# Side-chain replacements in a minibinder against RSH1

The target was the putative chloroplastic GTP diphosphokinase RSH1 from Pentapetalae, possibly a single domain of it.

Target sequence: MSSREFVDTITRDLLGSRVFVFTPGGEIKHLPKGATVIDYAYMIHTEIGNKMVAAKVNGNLVSPLHVLANAEVVEIITYNIVY

Starting minibinder: SVEEALRALENFLYAAVDFVNRPELDRELDRRRREFLRLAREMGIPEAAEFERVAEELDRLVTEEGIRDPAVFKRLLDRVERIERAVRARQ

The predicted pose of the binder on its target:
Amino acid sequence: MSSREFVDTITRDLLGSRVFVFTPGGEIKHLPKGATVIDYAYMIHTEIGNKMVAAKVNGNLVSPLHVLANAEVVEIITYNIVY
Amino acid sequence: SVEEALRALENFLYAAVDFVNRPELDRELDRRRREFLRLAREMGIPEAAEFERVAEELDRLVTEEGIRDPAVFKRLLDRVERIERAVRARQ
């Protein structure tokens, strides 16, 4: 990918491209489109990202690299507690 | 402009989400709603009526907390995206 292609891609994505996801508790979070489960975990808190051991989307285990989609319910499982 | 109205719609949506999470943010929600409706009405485009209906639905969902139901919220988001795509296709 050339530098120009990268800039063009980033620019198009920034023009209002957000994804909205839910916590198990019903809070709504929004991230840039293309964000993954691990990006989400770190957005909540660095400690949560560092301690993540598993994640569920809509009740199903997913890879930390799972790309978030609108209205997914995201559960981050850490060593001590579930987020 | 159309782009201004689309940005204002997104800002209104973000404010609605923030208000659901933090109800003390009611003034910001109201401000963003008014700005969006002003821009939509000024544009005079055919899609303006659809945007006004989206605003009414968003207000209803916030009031009834239906925005917390992922399926209900997803349907709203899908409608917004379809309208935005239609509007941009005319540009």
């Amino acid at each position: 990918m050339s530098s120009r292609e990268f800039v063009d891609t980033i620019t198009r994505d920034l023009l209002g491209s957000r994804v909205f996801v839910f916590t198990p508790g019903g809070e709504i979070k929004h991230l840039p489109k293309g964000a993954t489960v691990i990006d989400y975990a770190y957005m909540i808190h660095t400690e949560i990202g560092n301690k993540m051991v598993a994640a569920k989307v809509n009740g199903n285990l997913v890879s930390p690299l799972h790309v978030l989609a609108n209205a997914e319910v995201v559960e981050i499982i850490t060593y001590n507690i579930v987020y | 402009s159309v782009e201004e109205a689309l940005r204002a719609l997104e800002n209104f949506l973000y404010a609605a989400v923030d208000f659901v999470n933090r109800p003390e943010l009611d003034r910001e929600l109201d401000r963003r709603r008014r700005e969006f409706l002003r821009l939509a009405r000024e544009m005079g485009i055919p899609e303006a009526a659809e945007f006004e209906r989206v605003a009414e639905e968003l207000d209803r969902l916030v009031t009834e907390e239906g925005i917390r139901d992922p399926a209900v919220f997803k349907r709203l988001l899908d409608r917004v995206e379809r309208i935005e795509r239609a509007v941009r296709a005319r540009q």

All structures and outcomes below were computed, and none was tested in the laboratory.

## 1. Asp18Asn and Arg68Lys

These two binder replacements were expected to hurt severely. In the starting design, Asp18 grazed target His30, and loop residue Arg68 formed a hydrogen bond to the backbone of target Gly26. The variant could not be placed reliably on the target, so neither new side chain could be assessed. The starting design remained the template.

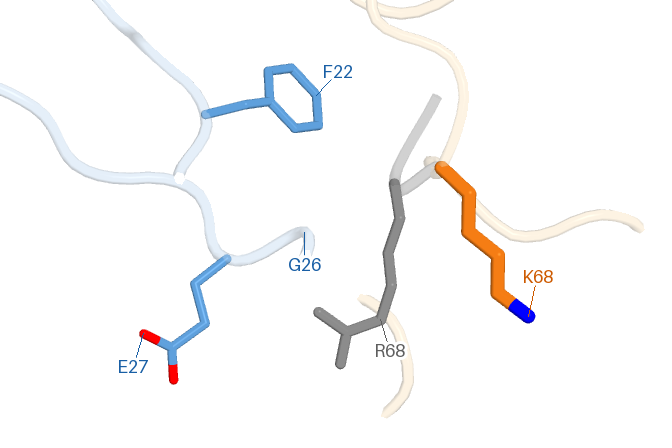
Arg68Lys near target Phe22, Gly26 and Glu27, with the old side chain in gray, the new one in orange and target residues in blue. The close-ups each come from a single predicted structure, whose polar contacts are dashed; the text goes by what most predictions agree on, which may be fewer bonds.

## 2. Glu3Phe and Ala86Glu

This pair was expected to help, and it became the template. Neither position 3 in helix 1 nor position 86 in helix 4 touched the target consistently, before or after, so direct contacts did not explain the gain.

The binder did shift. Its Glu10, Leu13 and Tyr14 came to rest against target Leu14, Leu15 and His30, respectively. In exchange, binder Leu13 left target Phe20, Tyr14 left target Arg18, and Glu81 lost its hydrogen bond to target Asn70.

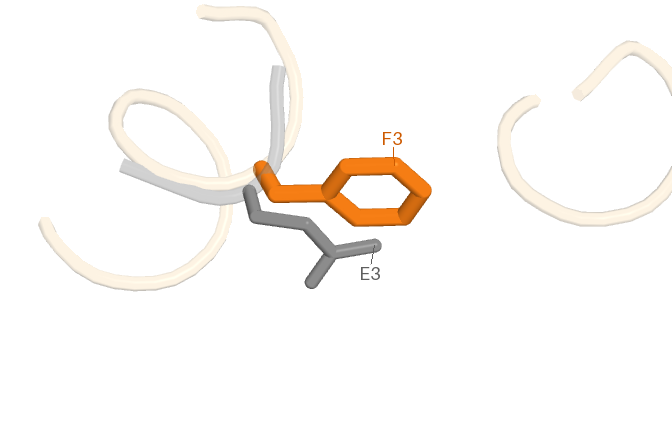
Glu3Phe, with the old binder overlaid on the new pose and no target residue near enough to draw.

## 3. Pro70Ala and Glu84Leu

Together, these helix 4 replacements were expected to hurt. Pro70 had rested on target Phe22 and Ala71, whereas the smaller alanine reached only Phe22. Leu84 settled against target Thr11, Leu14 and Leu15, where glutamate had only brushed the two leucines. Binder Leu13 also lost target Leu15. The added nonpolar contact at 84 apparently did not offset the losses, and the template was kept.

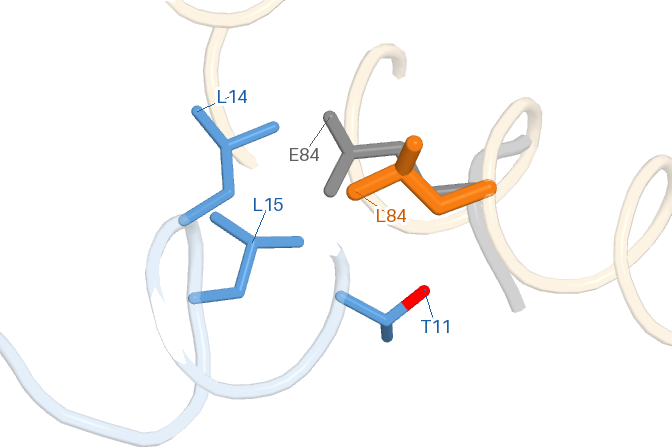
Glu84Leu beside target Thr11, Leu14 and Leu15, with the old binder overlaid on the new pose.

## 4. Leu13Lys and Arg22Leu

The variant with Leu13Lys and Arg22Leu was expected to hurt badly and was discarded. No dependable binding arrangement emerged. Leu13 in helix 1 had lain against target Leu15, while loop residue Arg22 had no lasting contact. Putting a charge against a nonpolar surface was the likelier cause, although the replacements were not separated.

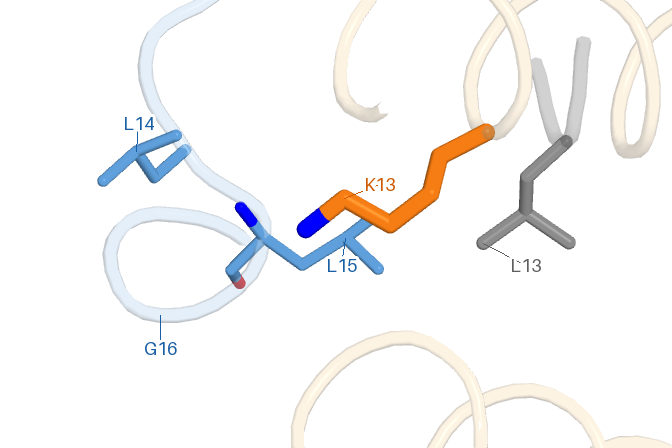
Leu13Lys near target Leu14, Leu15 and Gly16, with the variant overlaid on the template's pose.

## 5. Arg79Val and Glu81Arg

These helix 4 replacements were expected to help greatly, and both were carried forward. Position 79 stayed clear of the interface. Glu81 had skimmed target Leu15, Gly16, Lys33 and Asn70, and Arg81 only skimmed Leu15 and Asn70. Elsewhere, binder Leu13 regained target Phe20. That restored hydrophobic contact may have contributed, but the faint contacts at the replaced sites did not account for so large a gain.

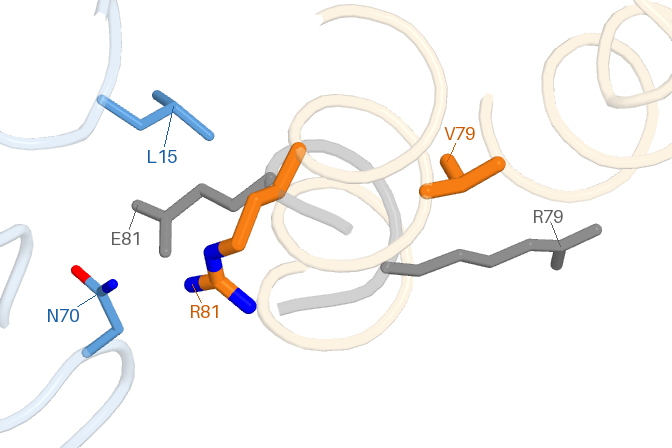
Glu81Arg and Arg79Val, with target Leu15 and Asn70 and the old binder overlaid on the new pose.

## 6. Leu13Lys and Arg68His

This combination was expected to hurt considerably, leaving the template unchanged. Leu13 had leaned on target Phe20, but lysine found no stable partner. His68 retained the contact with target Gly26 and added a hydrogen bond to its backbone. The binder shifted, and its Glu10 lost target Leu14. Both variants containing Lys13 had now fared poorly, suggesting that this position needed a nonpolar side chain.

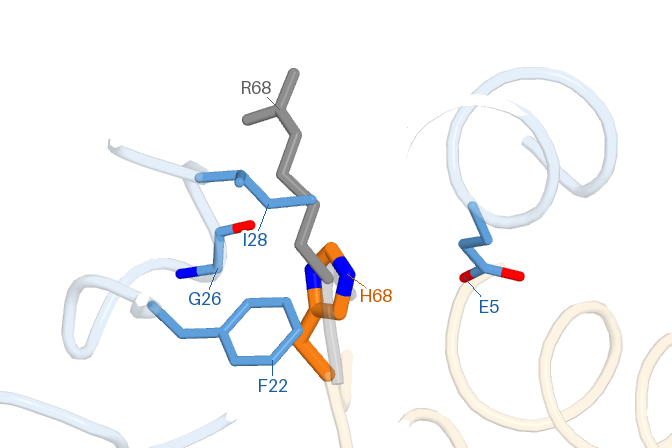
Arg68His with target Glu5, Phe22, Gly26 and Ile28, the old binder overlaid on the new pose.

## 7. Arg68Lys and Val80Leu

Arg68Lys with Val80Leu was expected to help, and the variant became the template. Lysine lay against target Gly26, as arginine had. In helix 4, the longer Leu80 reached target Leu15, which valine had not engaged, plausibly extending the hydrophobic interface. Binder Glu10 also gained a salt bridge to target Arg12, and Glu84 a hydrogen bond to the backbone of target Leu15.

Lys68 was therefore tolerated here. This cast suspicion on Asp18Asn in the first variant, although the templates differed.

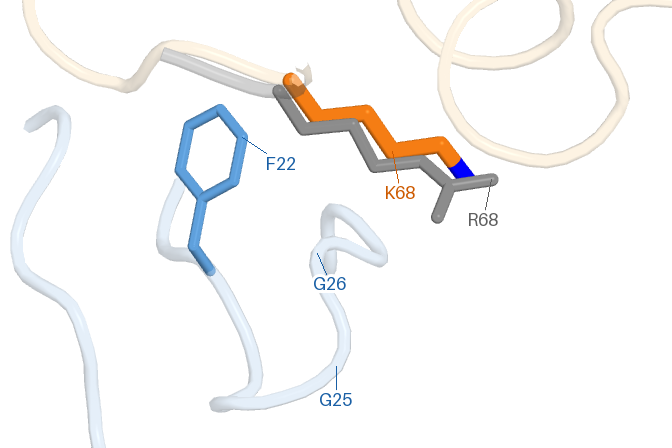
Arg68Lys beside target Phe22, Gly25 and Gly26.

## 8. Lys74Pro and Glu84Leu

These replacements were expected to hurt substantially and were not retained. Pro74 preserved the contact with target Ala71, but proline lacks a backbone NH and may have strained helix 4. Glu84, despite lying near the similarly charged target Asp13, had touched target Leu14 and accepted hydrogen bonds from the backbone of Leu14 and Leu15. Leucine touched target Thr11 and Leu15 but could not form those bonds.

Binder Phe3 also lost target Met1 and Thr9, and Leu6 lost target Ile10. New contacts, including a salt bridge from binder Arg88 to target Asp8, apparently did not compensate.

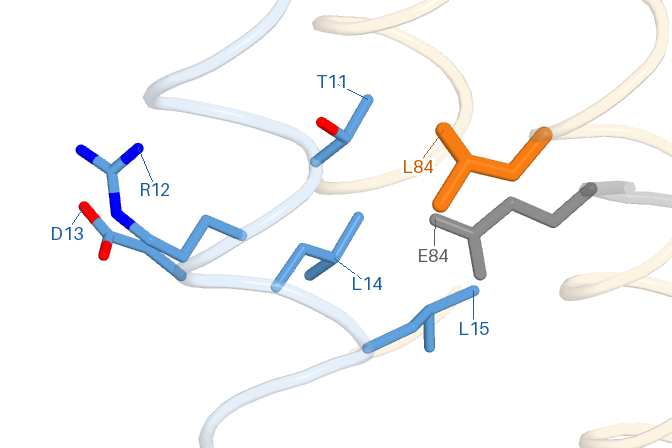
Glu84Leu beside the target loop around Asp13, Leu14 and Leu15.

## 9. Lys74Ala and Glu84Phe

This pair was expected to hurt heavily, and the template stood. Ala74 scarcely reached target Ala71, against which lysine had rested. Phe84 met target Thr11 and Leu15 but gave up the backbone hydrogen bonds. Binder Leu13 gained target Leu14, while Leu6 lost target Ile10 and Leu14, and Leu80 lost target Leu15. Because alanine suits helices, proline strain could not explain both this result and the previous one. Losing Glu84 or Lys74 was the more plausible shared cause.

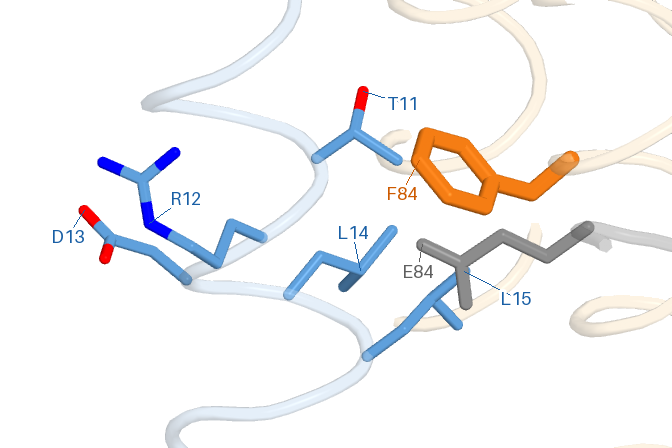
Glu84Phe near target Thr11, Asp13, Leu14 and Leu15.

## 10. Phe3Tyr and Arg81Gln

Phe3Tyr with Arg81Gln was expected to make little difference and was not adopted. In this template, Phe3 lay against target Met1, Phe6, Thr9 and Ile10, and tyrosine kept all but Ile10. Gln81 touched target Leu15, as arginine had. An added ring hydroxyl at 3 and the loss of charge at 81 thus seemed tolerable.

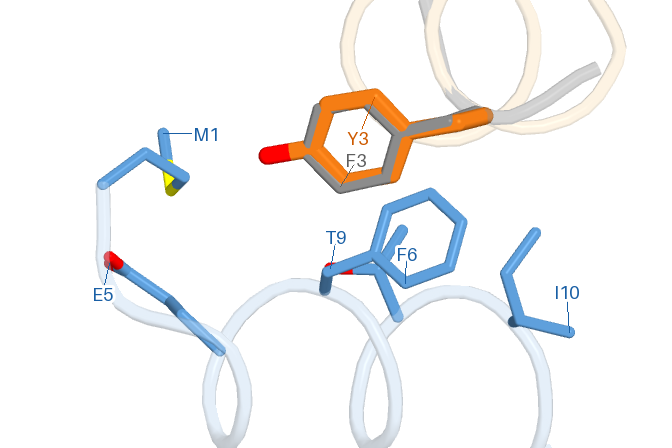
Phe3Tyr with target Met1, Phe6, Thr9 and Ile10.

## 11. Leu13Gln and Phe73Val

These replacements were expected to hurt severely and were dropped. The model gave no trustworthy placement for the variant. Leu13 had spanned target Leu15 and Phe20, while Phe73 in helix 4 had covered target Phe20, Phe22 and Ile28. Making one polar and the other much smaller probably undermined the hydrophobic center of the interface, though their shares could not be distinguished.

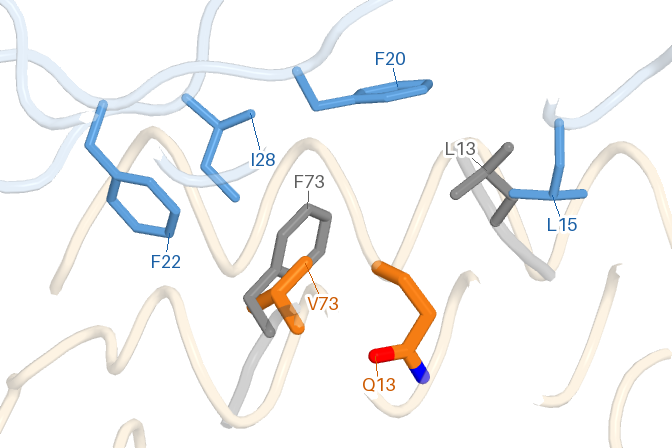
Phe73Val and Leu13Gln near target Leu15, Phe20, Phe22 and Ile28, with the variant overlaid on the template's pose.

## 12. Pro70Val and Glu84Ala

This variant was expected to hurt greatly, so the template was kept. Pro70 had fitted against target Phe22, Ala71 and Val73, and valine missed Val73. Ala84 touched only target Leu15, without the backbone hydrogen bonds. Binder Val2, Phe3 and Leu6 gained target Val7, while Phe3 lost target Met1 and Thr9, and Leu6 lost target Ile10. With small and large nonpolar residues at 84 both accompanying poor outcomes, hydrogen bonding there appeared more important than bulk.

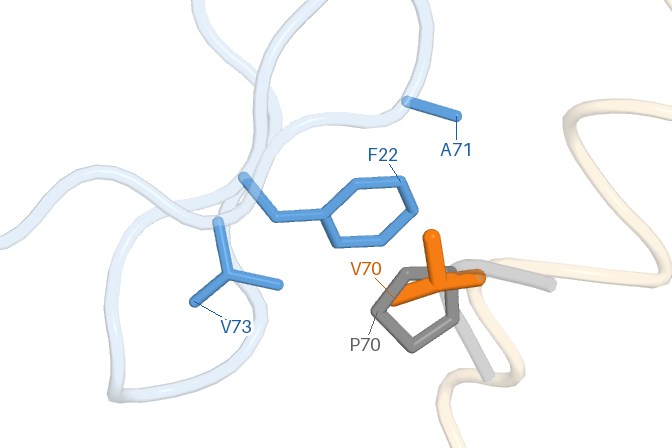
Pro70Val beside target Phe22, Ala71 and Val73.

## 13. Asp69Thr and Arg81His

This pair was expected neither to help nor to hurt appreciably, and the template stayed. Loop position 69 only grazed target Phe22 with either side chain. His81 maintained the contact with target Leu15, and binder Asn21 gained one with target Ile28. Position 81 again seemed not to require arginine specifically.

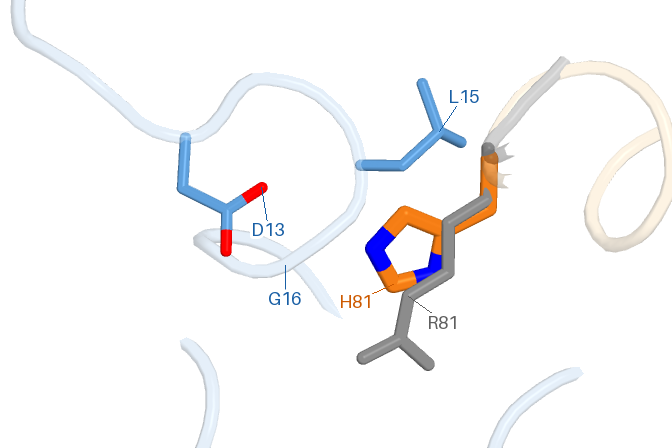
Arg81His near target Asp13, Leu15 and Gly16.

## 14. Pro70Ala and Leu80Ile

Pro70Ala with Leu80Ile was expected to hurt and was set aside. Alanine kept target Phe22 but lost Ala71 and Val73, whereas Ile80 still reached target Leu15. Binder Phe3 exchanged target Met1, Phe6 and Thr9 for Thr11. Binder Asn21 gained target Ile28, and Arg88 formed a hydrogen bond to target Thr11. Every replacement of Pro70 had reduced its contacts, suggesting that the proline ring fitted best, although none was tested alone.

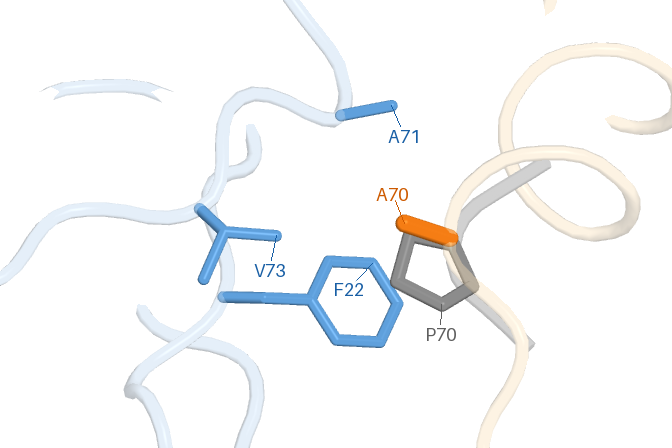
Pro70Ala beside target Phe22, Ala71 and Val73.

## 15. Val20Ile and Lys68Thr

These replacements were expected to hurt, and neither was kept. Ile20 in helix 1 touched target Ile28, as valine had. The shorter Thr68 met target Phe22 instead of Gly26, and binder Phe3 lost target Met1, Phe6 and Thr9. Reduced reach at 68 or extra bulk at 20 may have disturbed the fit, but the contacts did not establish which.

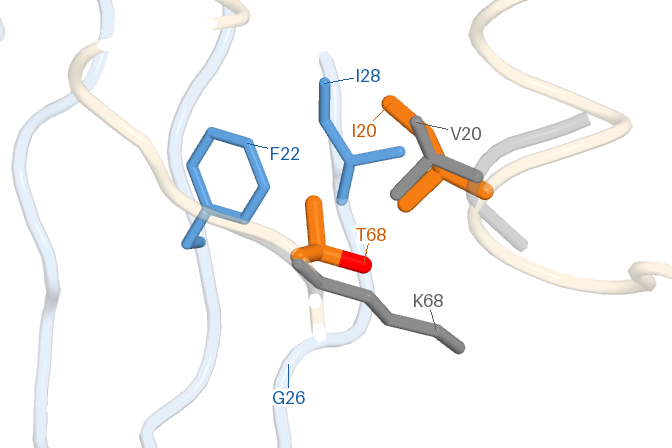
Val20Ile and Lys68Thr with target Phe22, Gly26 and Ile28.

## 16. Glu10Tyr and Glu84Arg

This pair was expected to hurt sharply and was rejected. The variant had no reliably predicted position on the target. Glu10 in helix 1 had formed a salt bridge with target Arg12 and touched target Leu14, and tyrosine could not supply that negative charge. Arginine at 84 might have complemented target Asp13, but its side chain could not accept the backbone hydrogen bonds that glutamate had. Either loss could have contributed.

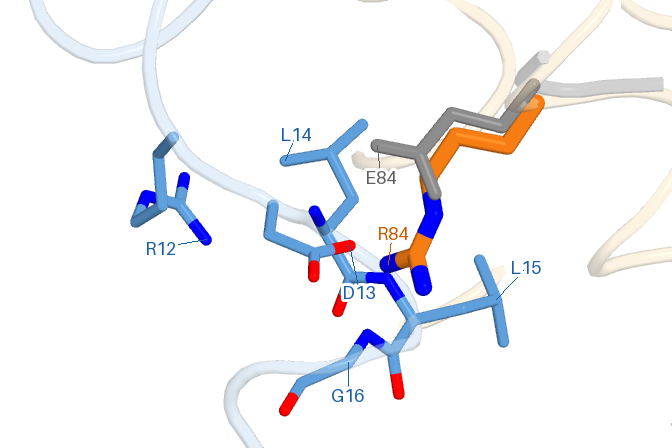
Glu84Arg near target Arg12, Asp13, Leu14 and Leu15, with the variant overlaid on the template's pose.

## Final design and the target's preferences

Variant 7 was the best overall, carrying Glu3Phe, Arg68Lys, Arg79Val, Val80Leu, Glu81Arg and Ala86Glu. It was predicted to be far better than the starting design, and its interface was modelled with confidence.

Final minibinder: SVFEALRALENFLYAAVDFVNRPELDRELDRRRREFLRLAREMGIPEAAEFERVAEELDRLVTEEGIKDPAVFKRLLDVLRRIEREVRARQ

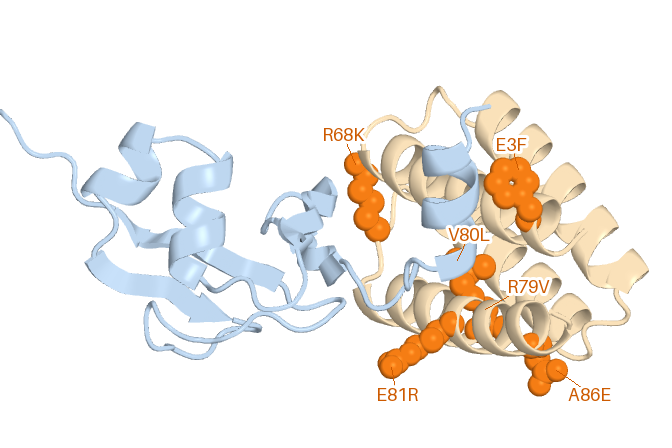
The final complex, with the target in pale blue, the binder in pale orange and side chains that differ from the start as orange spheres.

Because replacements came in pairs, preferences at single positions remained inferences. The predictions favored a hydrophobic center, with binder Leu13, Tyr14, Val17, Phe73 and Leu77 around target Phe20, and Phe73 also covering target Phe22 and Ile28. Beside it, they favored binder Pro70 against target Phe22, Ala71 and Val73, Lys74 along target Ala71, a long side chain at 68 reaching target Gly26, and Leu80 against target Leu15.

At the target loop from Arg12 to Leu15, the predictions favored glutamates: binder Glu10 for the salt bridge and Glu84 for the backbone hydrogen bonds. Binder position 3 accepted phenylalanine or tyrosine against the target's N-terminal region, and position 81 accepted arginine, glutamine or histidine.

The predictions argued against polar or charged residues at binder position 13, a small side chain at 73, and replacing Pro70 or Lys74. Most consistently, they argued against giving up Glu84, even for a residue that added nonpolar contact or removed the apparent repulsion from target Asp13.